An arginine on a loop, flanked by prolines and a few residues away from a tryptophan, marks this site on a VOC family protein from the Telluria group. The binder is a minibinder of 93 residues. All structures and outcomes here are computed rather than measured, so the predicted effects on binding may be mistaken.

Target sequence: MQLIPTVYFPGFCDEAIAFYQSLPGCELLFVRRIGDCIDPSQIQPGTEQKILRAALRFGPSVVYMSDGHGAAAASFQGFSLSVTLPSVAQAERVIAALADGGKVLLPPRPTGWAGTLGVLLDRFGVHWTVEATG

Starting binder: GYKEAVKKLLEIALKFQDKYPELYNILILNVIIFNSADPKDEDGLKLLGAKLVYDEKKKNIKVILYIKYKGIKYTEVTTYNTDTKDLEYKKYN

Backbone model:
């Protein structure tokens, strides 16, 4: 059994995957668009290029990203994404990259359990916690 | 000492637990972080004090943290807008 979250970026998922795939340790695995998966005669005009599912790998983990289906606005309430890096230097690089165009909510600093911990809001409004294991 | 400063920050955080949970969550994480620091580490992270400032006209709550780390004192300000629920952070040397 494998749990894979889906994050919805309605109308801007192309921009989101371009941003996230540029991060250290992140890789775009595939993109499936509505037009690739559904008979053209059954597709509502203008939706062909919407992302049905993109898969991004963050180290050993996978996250799905999608435009969704419908006119729903983006909502990033009630969750955050947490990443751990093996060193303070790597964690600080990831924090800086994620916070570009966003804002740092809690600056990276040591804790009793992590070499550093930072909390940020990225350019799309997604909340992140970034820690160094050592 | 530092124990009193962390207690003050906790008292500030608890004021917002029900009404402004977004602000509460950041403040309580700060409490946990400062409380986790080794008090015997002279170069470690230390909270020297905390201050709460309301700006009713601008709809802002400011929480000011006085911090020492590696012998350097500095100030951090978390600003929360009660209308938009935006959080912002700024460091002052």
């Amino acid at each position: 059994m494998q749990l894979i979250p889906t994050v919805y970026f309605p109308g801007f998922c192309d921009e989101a995957i371009a941003f996230y795939q540029s991060l250290p340790g992140c890789e775009l695995l595939f993109v499936r668009r509505i037009g690739d998966c559904i008979d053209p005669s059954q597709i509502q005009p203008g939706t062909e290029q919407k992302i049905l599912r993109a898969a991004l790998r963050f180290g050993p983990s996978v996250v799905y990203m999608s435009d969704g289906h419908g006119a729903a606005a983006a909502s990033f309430q009630g969750f955050s994404l947490s990443v751990t890096l093996p060193s303070v230097a790597q964690a600080e690089r990831v924090i800086a990259a994620l916070a570009d165009g966003g804002k740092v909510l809690l600056p990276p600093r040591p804790t009793g359990w992590a070499g550093t911990l930072g909390v940020l809001l990225d350019r799309f409004g997604v909340h992140w916690t970034v820690e160094a294991t050592g | 000492g530092y124990k009193e400063a962390v207690k003050k920050l906790l008292e500030i955080a608890l004021k917002f637990q029900d009404k402004y949970p977004e602000l509460y969550n950041i403040l309580i994480l700060n409490v946990i972080i400062f409380n986790s620091a080794d008090p015997k580490d002279e170069d470690g992270l230390k909270l020297l004090g905390a201050k709460l400032v309301y700006d009713e006209k601008k709809k802002n709550i400011k929480v000011i943290l006085y911090i020492k780390y590696k012998g350097i004192k500095y100030t951090e300000v978390t600003t929360y807008n009660t209308d938009t629920k935006d959080l912002e952070y700024k460091k002052y040397n």

Residues numbered above 100 belong to the target, and all lower numbers to the binder. The site combines strand residues K103, V104, L105, L106, L117 and V119 with loop residues P107, R109, P110, T111, G112 and W113.

At the start, the binder's second helix lays I26 against target L105, L29 and I33 against L106, and I32 and S36 against W113. N30, L45 and E76 meet R109, while Y69 and Y89 rest on the prolines and E88 pairs with K103. Each design is made from the running best and compared with it.

What does N30->A/F34->L/S36->K do to the starting binder?

Result: The design is predicted to impair binding, and the starting binder remains the running best. Alanine cannot make N30's hydrogen bond to target R109, and lysine is much longer than S36, which bonds to the backbone of G112. F34 only grazes R109. Either lost bond could matter, but the variant cannot be placed reliably on the target, and no single mutation can be blamed.

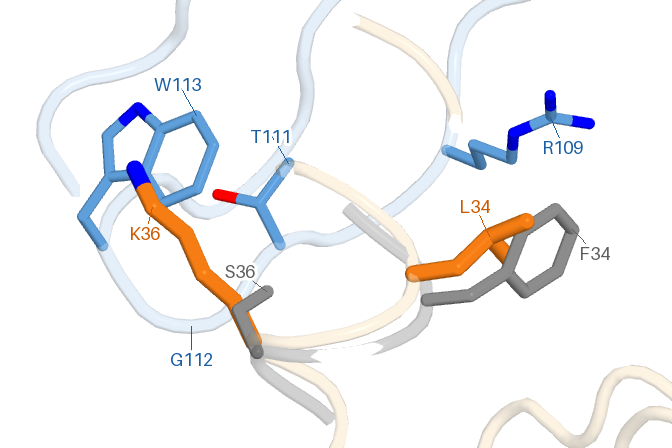
S36->K and F34->L near target R109, T111, G112 and W113, with the variant laid onto the earlier pose; old side chains are gray, new ones orange and target residues blue. The close-ups each come from a single predicted structure, whose polar contacts are dashed; the discussion ignores those that don't recur across predictions.

How does the binder respond to I33->E/D86->F?

Result: Binding is predicted to be impaired, and both mutations are dropped. I33 lies against target L106 and T111, whereas D86, on the fourth strand, merely brushes K103. A charge in place of a nonpolar contact is a plausible cause, though the new pose is uncertain and D86->F may contribute.

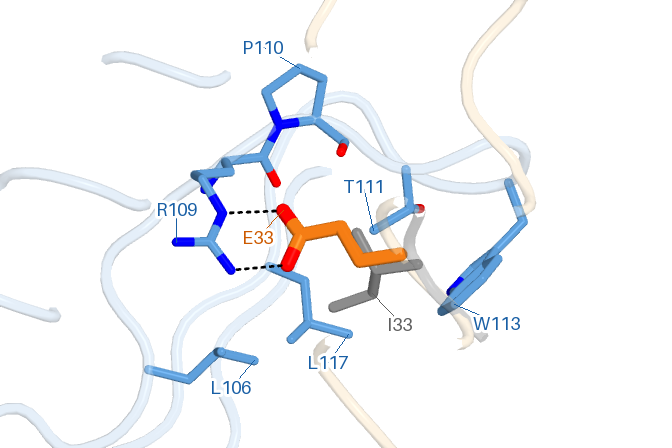
I33->E with target L106, R109, P110, T111, W113 and L117.

What happens with N30->L/L45->E?

Result: This pair is predicted to improve binding and becomes the running best. L30 gives up the hydrogen bond to target R109 but nestles against both R109 and L106. In a binder loop, E45 keeps leucine's contact with R109 and adds a salt bridge, and I33 now reaches the arginine too. Arginine has a hydrocarbon stem and a charged tip, and the pair seems to suit both, although their separate shares are unknown.

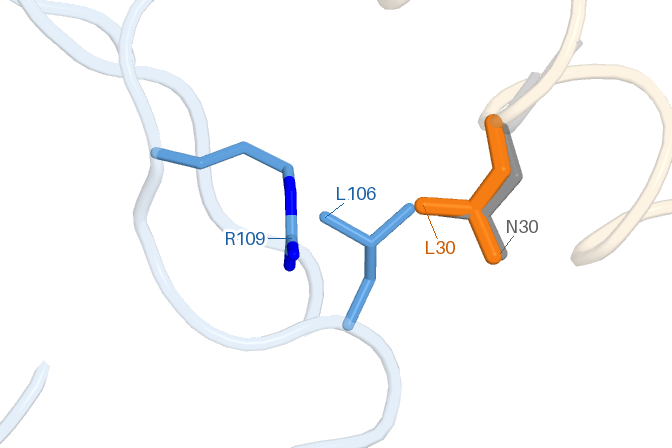
N30->L beside target L106 and R109.

What comes of T78->Y, on the third strand?

Result: The mutation is predicted to improve binding and is carried forward. Threonine has no lasting contact with the target, while the longer tyrosine reaches P107. Aromatic rings sit well against proline rings, which probably accounts for the gain.

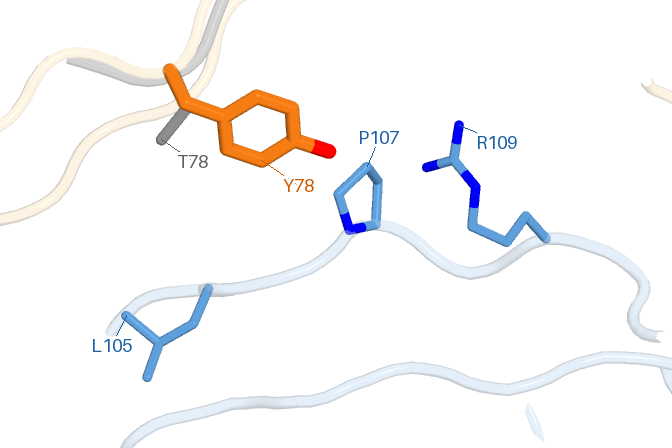
T78->Y with target L105, P107 and R109.

How does N35->R, in the second helix, fare?

Result: Predicted binding is essentially unchanged, so N35 stays. Although this helix supplies much of the interface, neither side chain at position 35 holds on to the target, which leaves the added charge without a partner there.

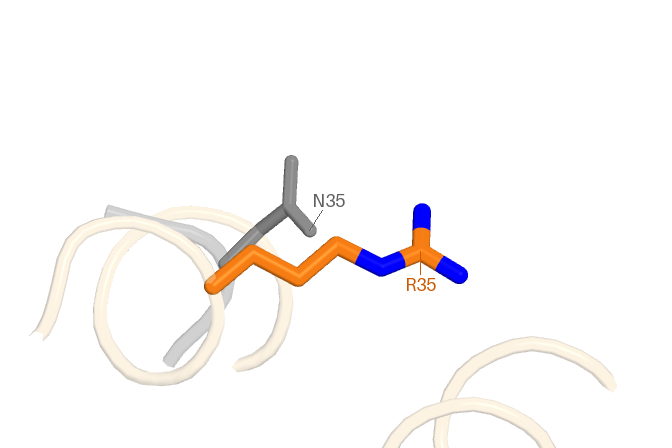
N35->R, with no target residue close enough to be drawn.

What is the effect of E88->S, on the fourth strand?

Result: It makes little difference to predicted binding and is not adopted here. The salt bridge from E88 to target K103 in the starting binder is already absent from the running best. Serine makes no lasting contact either, so there is apparently little to lose.

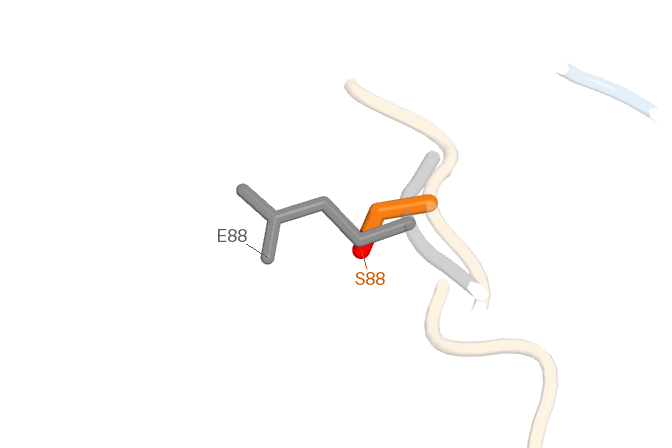
E88->S, with no target residue near enough to show.

What follows from S36->Y/E45->Y?

Result: These mutations are predicted to impair binding, and neither is kept. Y36 still lies against target W113 but loses the hydrogen bond to the G112 backbone. Y45 touches R109 and P110, with a hydrogen bond to R109 replacing the salt bridge. Y78 trades P107 for L106 and a hydrogen bond to R109, while L30 loses R109 and I33 loses L106. The new contacts seem not to repay the lost ones, though the two tyrosines cannot be judged separately.

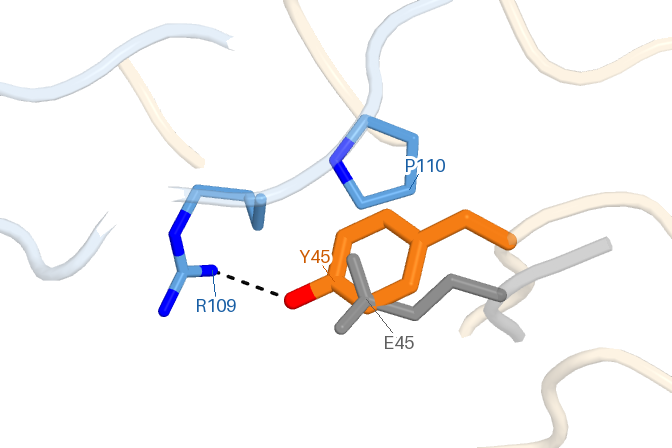
E45->Y beside target R109 and P110.

What does K91->Q do, near the binder's C-terminus?

Result: Glutamine here is predicted to improve binding and joins the running best. K91 has no stable target contact, Q91 only skims P107, and Y78 loses its close fit against that proline. The contacts do not explain the gain. Removing a positive charge might help at a site bearing K103 and R109, but that is conjecture.

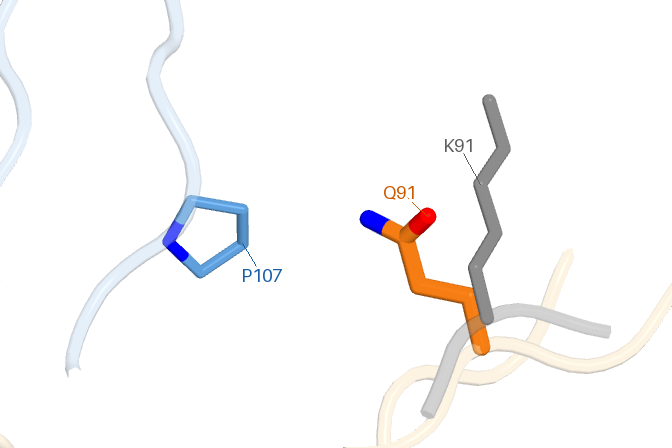
K91->Q beside target P107.

How does L29->F/I33->L/L87->F turn out?

Result: The design is predicted to impair binding severely and is discarded. In the running best, L29 rests on target L106, I33 fits among L106, R109 and T111, and the backbone of L87 hydrogen-bonds to K103. The variant has no dependable pose. All three replacements are nonpolar, so size or shape is the likely problem, whether at the interface or within the binder's fold.

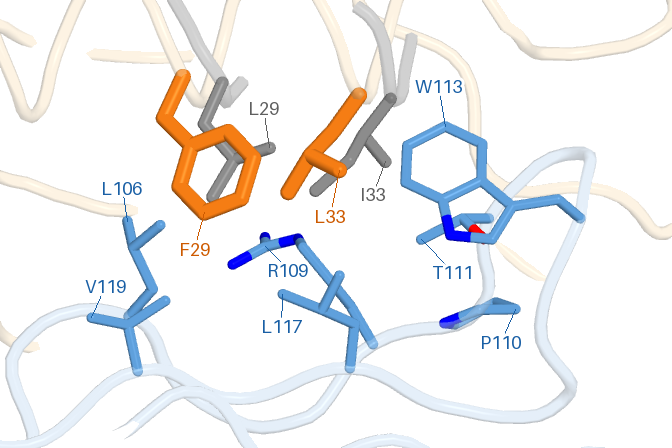
I33->L and L29->F with target L106, R109, P110, T111, W113, L117 and V119.

What does the added hydroxyl of F34->Y bring?

Result: It is predicted to impair binding, so F34 is retained. Phenylalanine only grazes target R109, whereas tyrosine hydrogen-bonds to it, and E45 gains a contact with P110. However, L30 comes away from R109 and I33 from L106, as they do with S36->Y/E45->Y. The new bond may come at the expense of the helix's nonpolar fit.

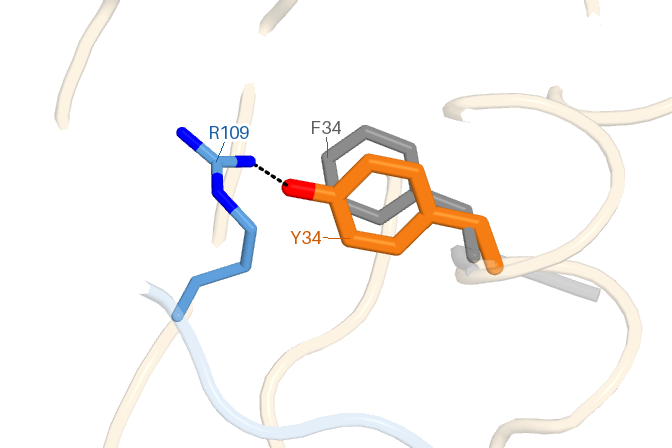
F34->Y beside target R109.

What happens when A37->N, D43->N and E88->S are combined?

Result: Together they are predicted to improve binding, and all three pass into the running best. The loop positions 37 and 43 go from no lasting contact to light ones, N37 with target P110, T111 and G112, and N43 with P110. S88 stays clear of the target, but nearby D86 gains a salt bridge to K103. Since E88->S alone is neutral in an earlier background, the asparagines may matter, but neither is tested on its own.

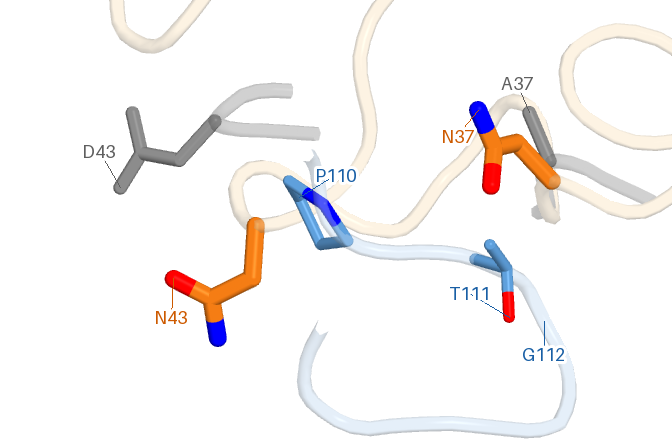
A37->N and D43->N with target P110, T111 and G112.

How does K40->D/Y69->F affect the binder?

Result: The prediction for binding hardly moves, and the running best stands. Loop position 40 has no regular target contact with either charge. On the second strand, F69 rests on target P110 just as Y69 does, suggesting that the ring makes this contact without needing the hydroxyl.

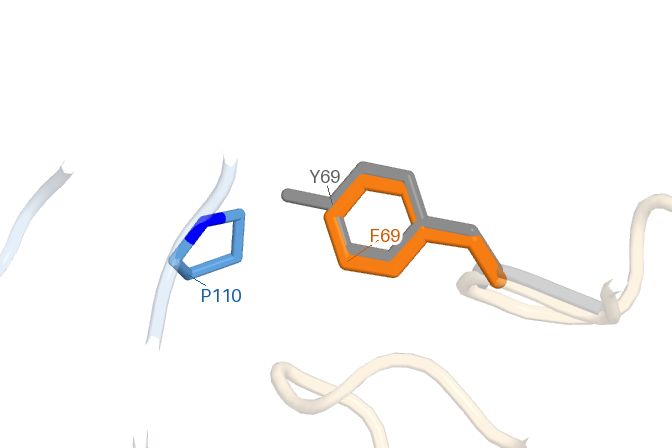
Y69->F beside target P110.

What about Q17->R/I32->L/N35->R?

Result: Binding is predicted to stay about the same, and none of these is kept. Position 17, in the first helix, and position 35 remain out of steady contact with the target. L32 touches target W113 more lightly than I32 does, with no evident cost to the design as a whole.

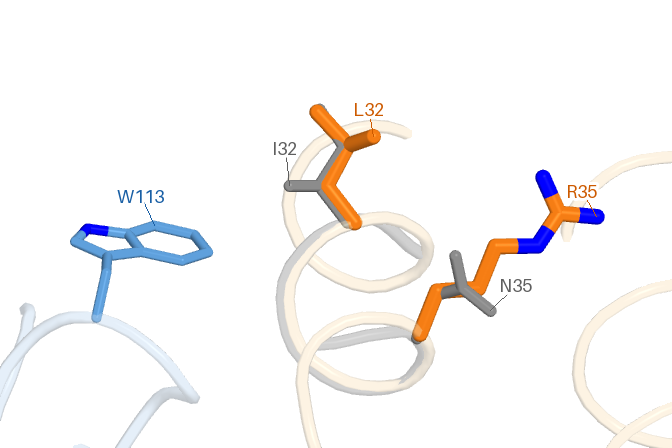
I32->L and N35->R, with target W113.

What does I32->L/G44->A give?

Result: Predicted binding again holds level, leaving the running best as it is. This time L32 sits fully against target W113, and loop position 44 makes no persistent contact as glycine or alanine. The broad face of the tryptophan appears to accept either branched side chain.

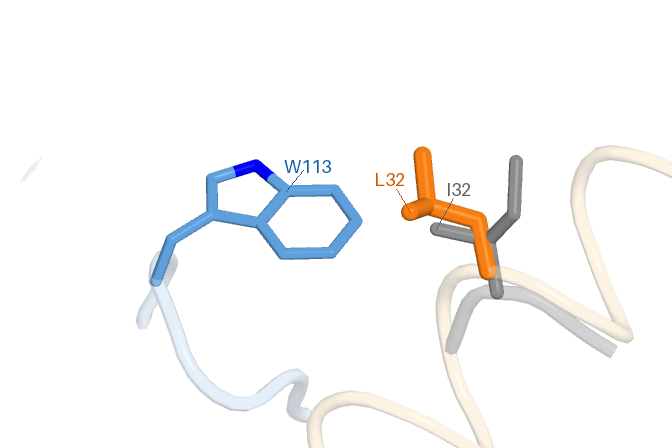
I32->L beside target W113.

What is the outcome of Y74->M/Y78->I, both on the third strand?

Result: A large impairment of binding is predicted, so both tyrosines stay. Y74 brushes target R109, and Y78 lightly touches L105, L106, P107 and R109, but neither replacement keeps a steady contact. Elsewhere I26 loses V119, E76 loses P107, and Y89 exchanges V104 for L106. The rings may help seat the binder more than their light contacts imply. That fits the earlier advantage of Y78 over threonine, though Y74->M may share the blame.

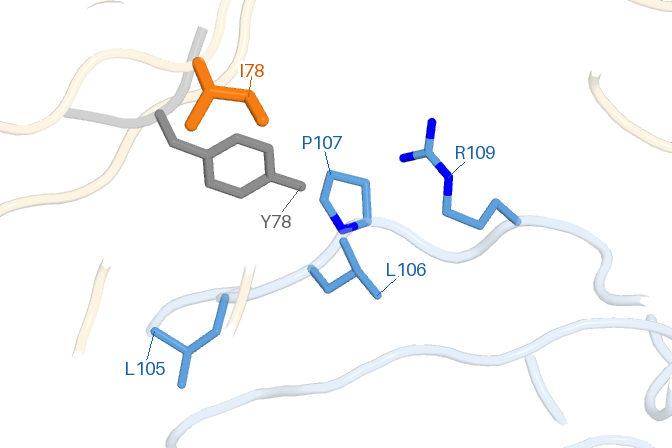
Y78->I with target L105, L106, P107 and R109.

How does G44->A/Y69->F compare?

Result: No appreciable change in binding is predicted, and the pair is left out. A44, like glycine, has no lasting hold on the target. F69 once more preserves the contact with target P110, consistent with either ring serving there.

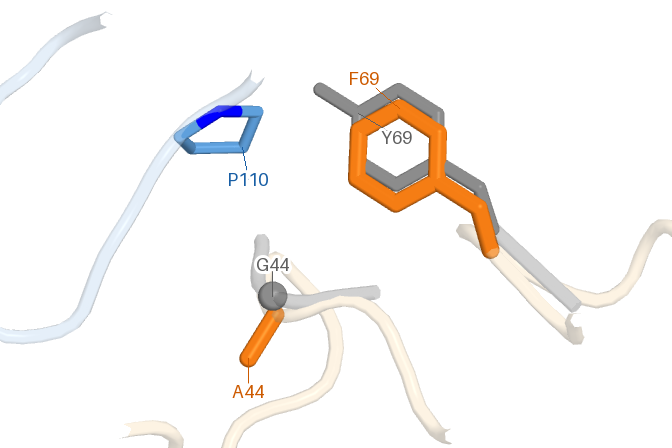
Y69->F and G44->A, with target P110.

The best design overall carries N30->L/A37->N/D43->N/L45->E/T78->Y/E88->S/K91->Q. It is predicted to bind far better than the starting binder, and its interface is modelled with confidence.

Final binder: GYKEAVKKLLEIALKFQDKYPELYNILILLVIIFNSNDPKDENGEKLLGAKLVYDEKKKNIKVILYIKYKGIKYTEVYTYNTDTKDLSYKQYN

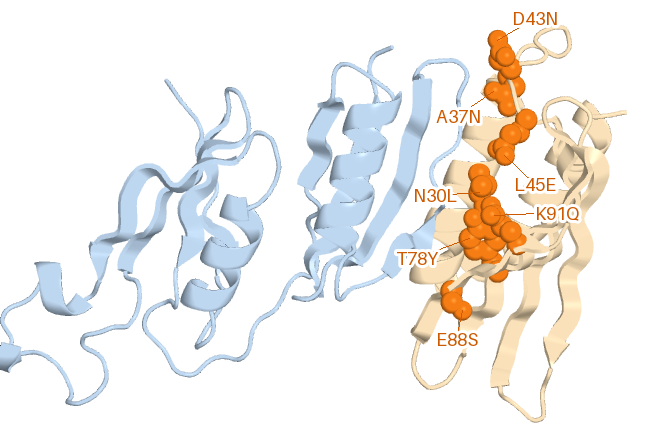
The whole final complex, with the target pale blue, the binder pale orange and the side chains that differ from the start as orange spheres.

The predictions favor a binder that covers target L106 with aliphatic side chains, here I26, L29, L30 and I33, and meets R109 in two ways: nonpolar contact from L30 and I33, and salt bridges from the acidic E45 and E76. At the far end of the target loop, they favor a small polar residue, S36, bonded to the G112 backbone, with isoleucine or leucine at 32 against W113.

The prolines suit aromatic rings, with tyrosine or phenylalanine at 69 on P110 and Y89 on P107 and V104. Tyrosine is also favored at 78, and Y74 is best left in place. Target K103 takes a salt bridge from D86 and a hydrogen bond from the backbone of L87. Glutamine at 91 is favored for unclear reasons, and the asparagines at 37 and 43 only as part of a combination.

The predictions argue against tyrosine at 34, whose hydrogen bond to R109 comes with lost nonpolar contacts. With less certainty, because the mutations come in groups, they also argue against charging or reshaping position 33, enlarging 29 or 36, giving up the acid at 45, placing phenylalanine at 86 or 87, and removing the rings at 74 and 78. The changes tried at 17, 35, 40 and 44, which lack steady target contact, offer no predicted gain.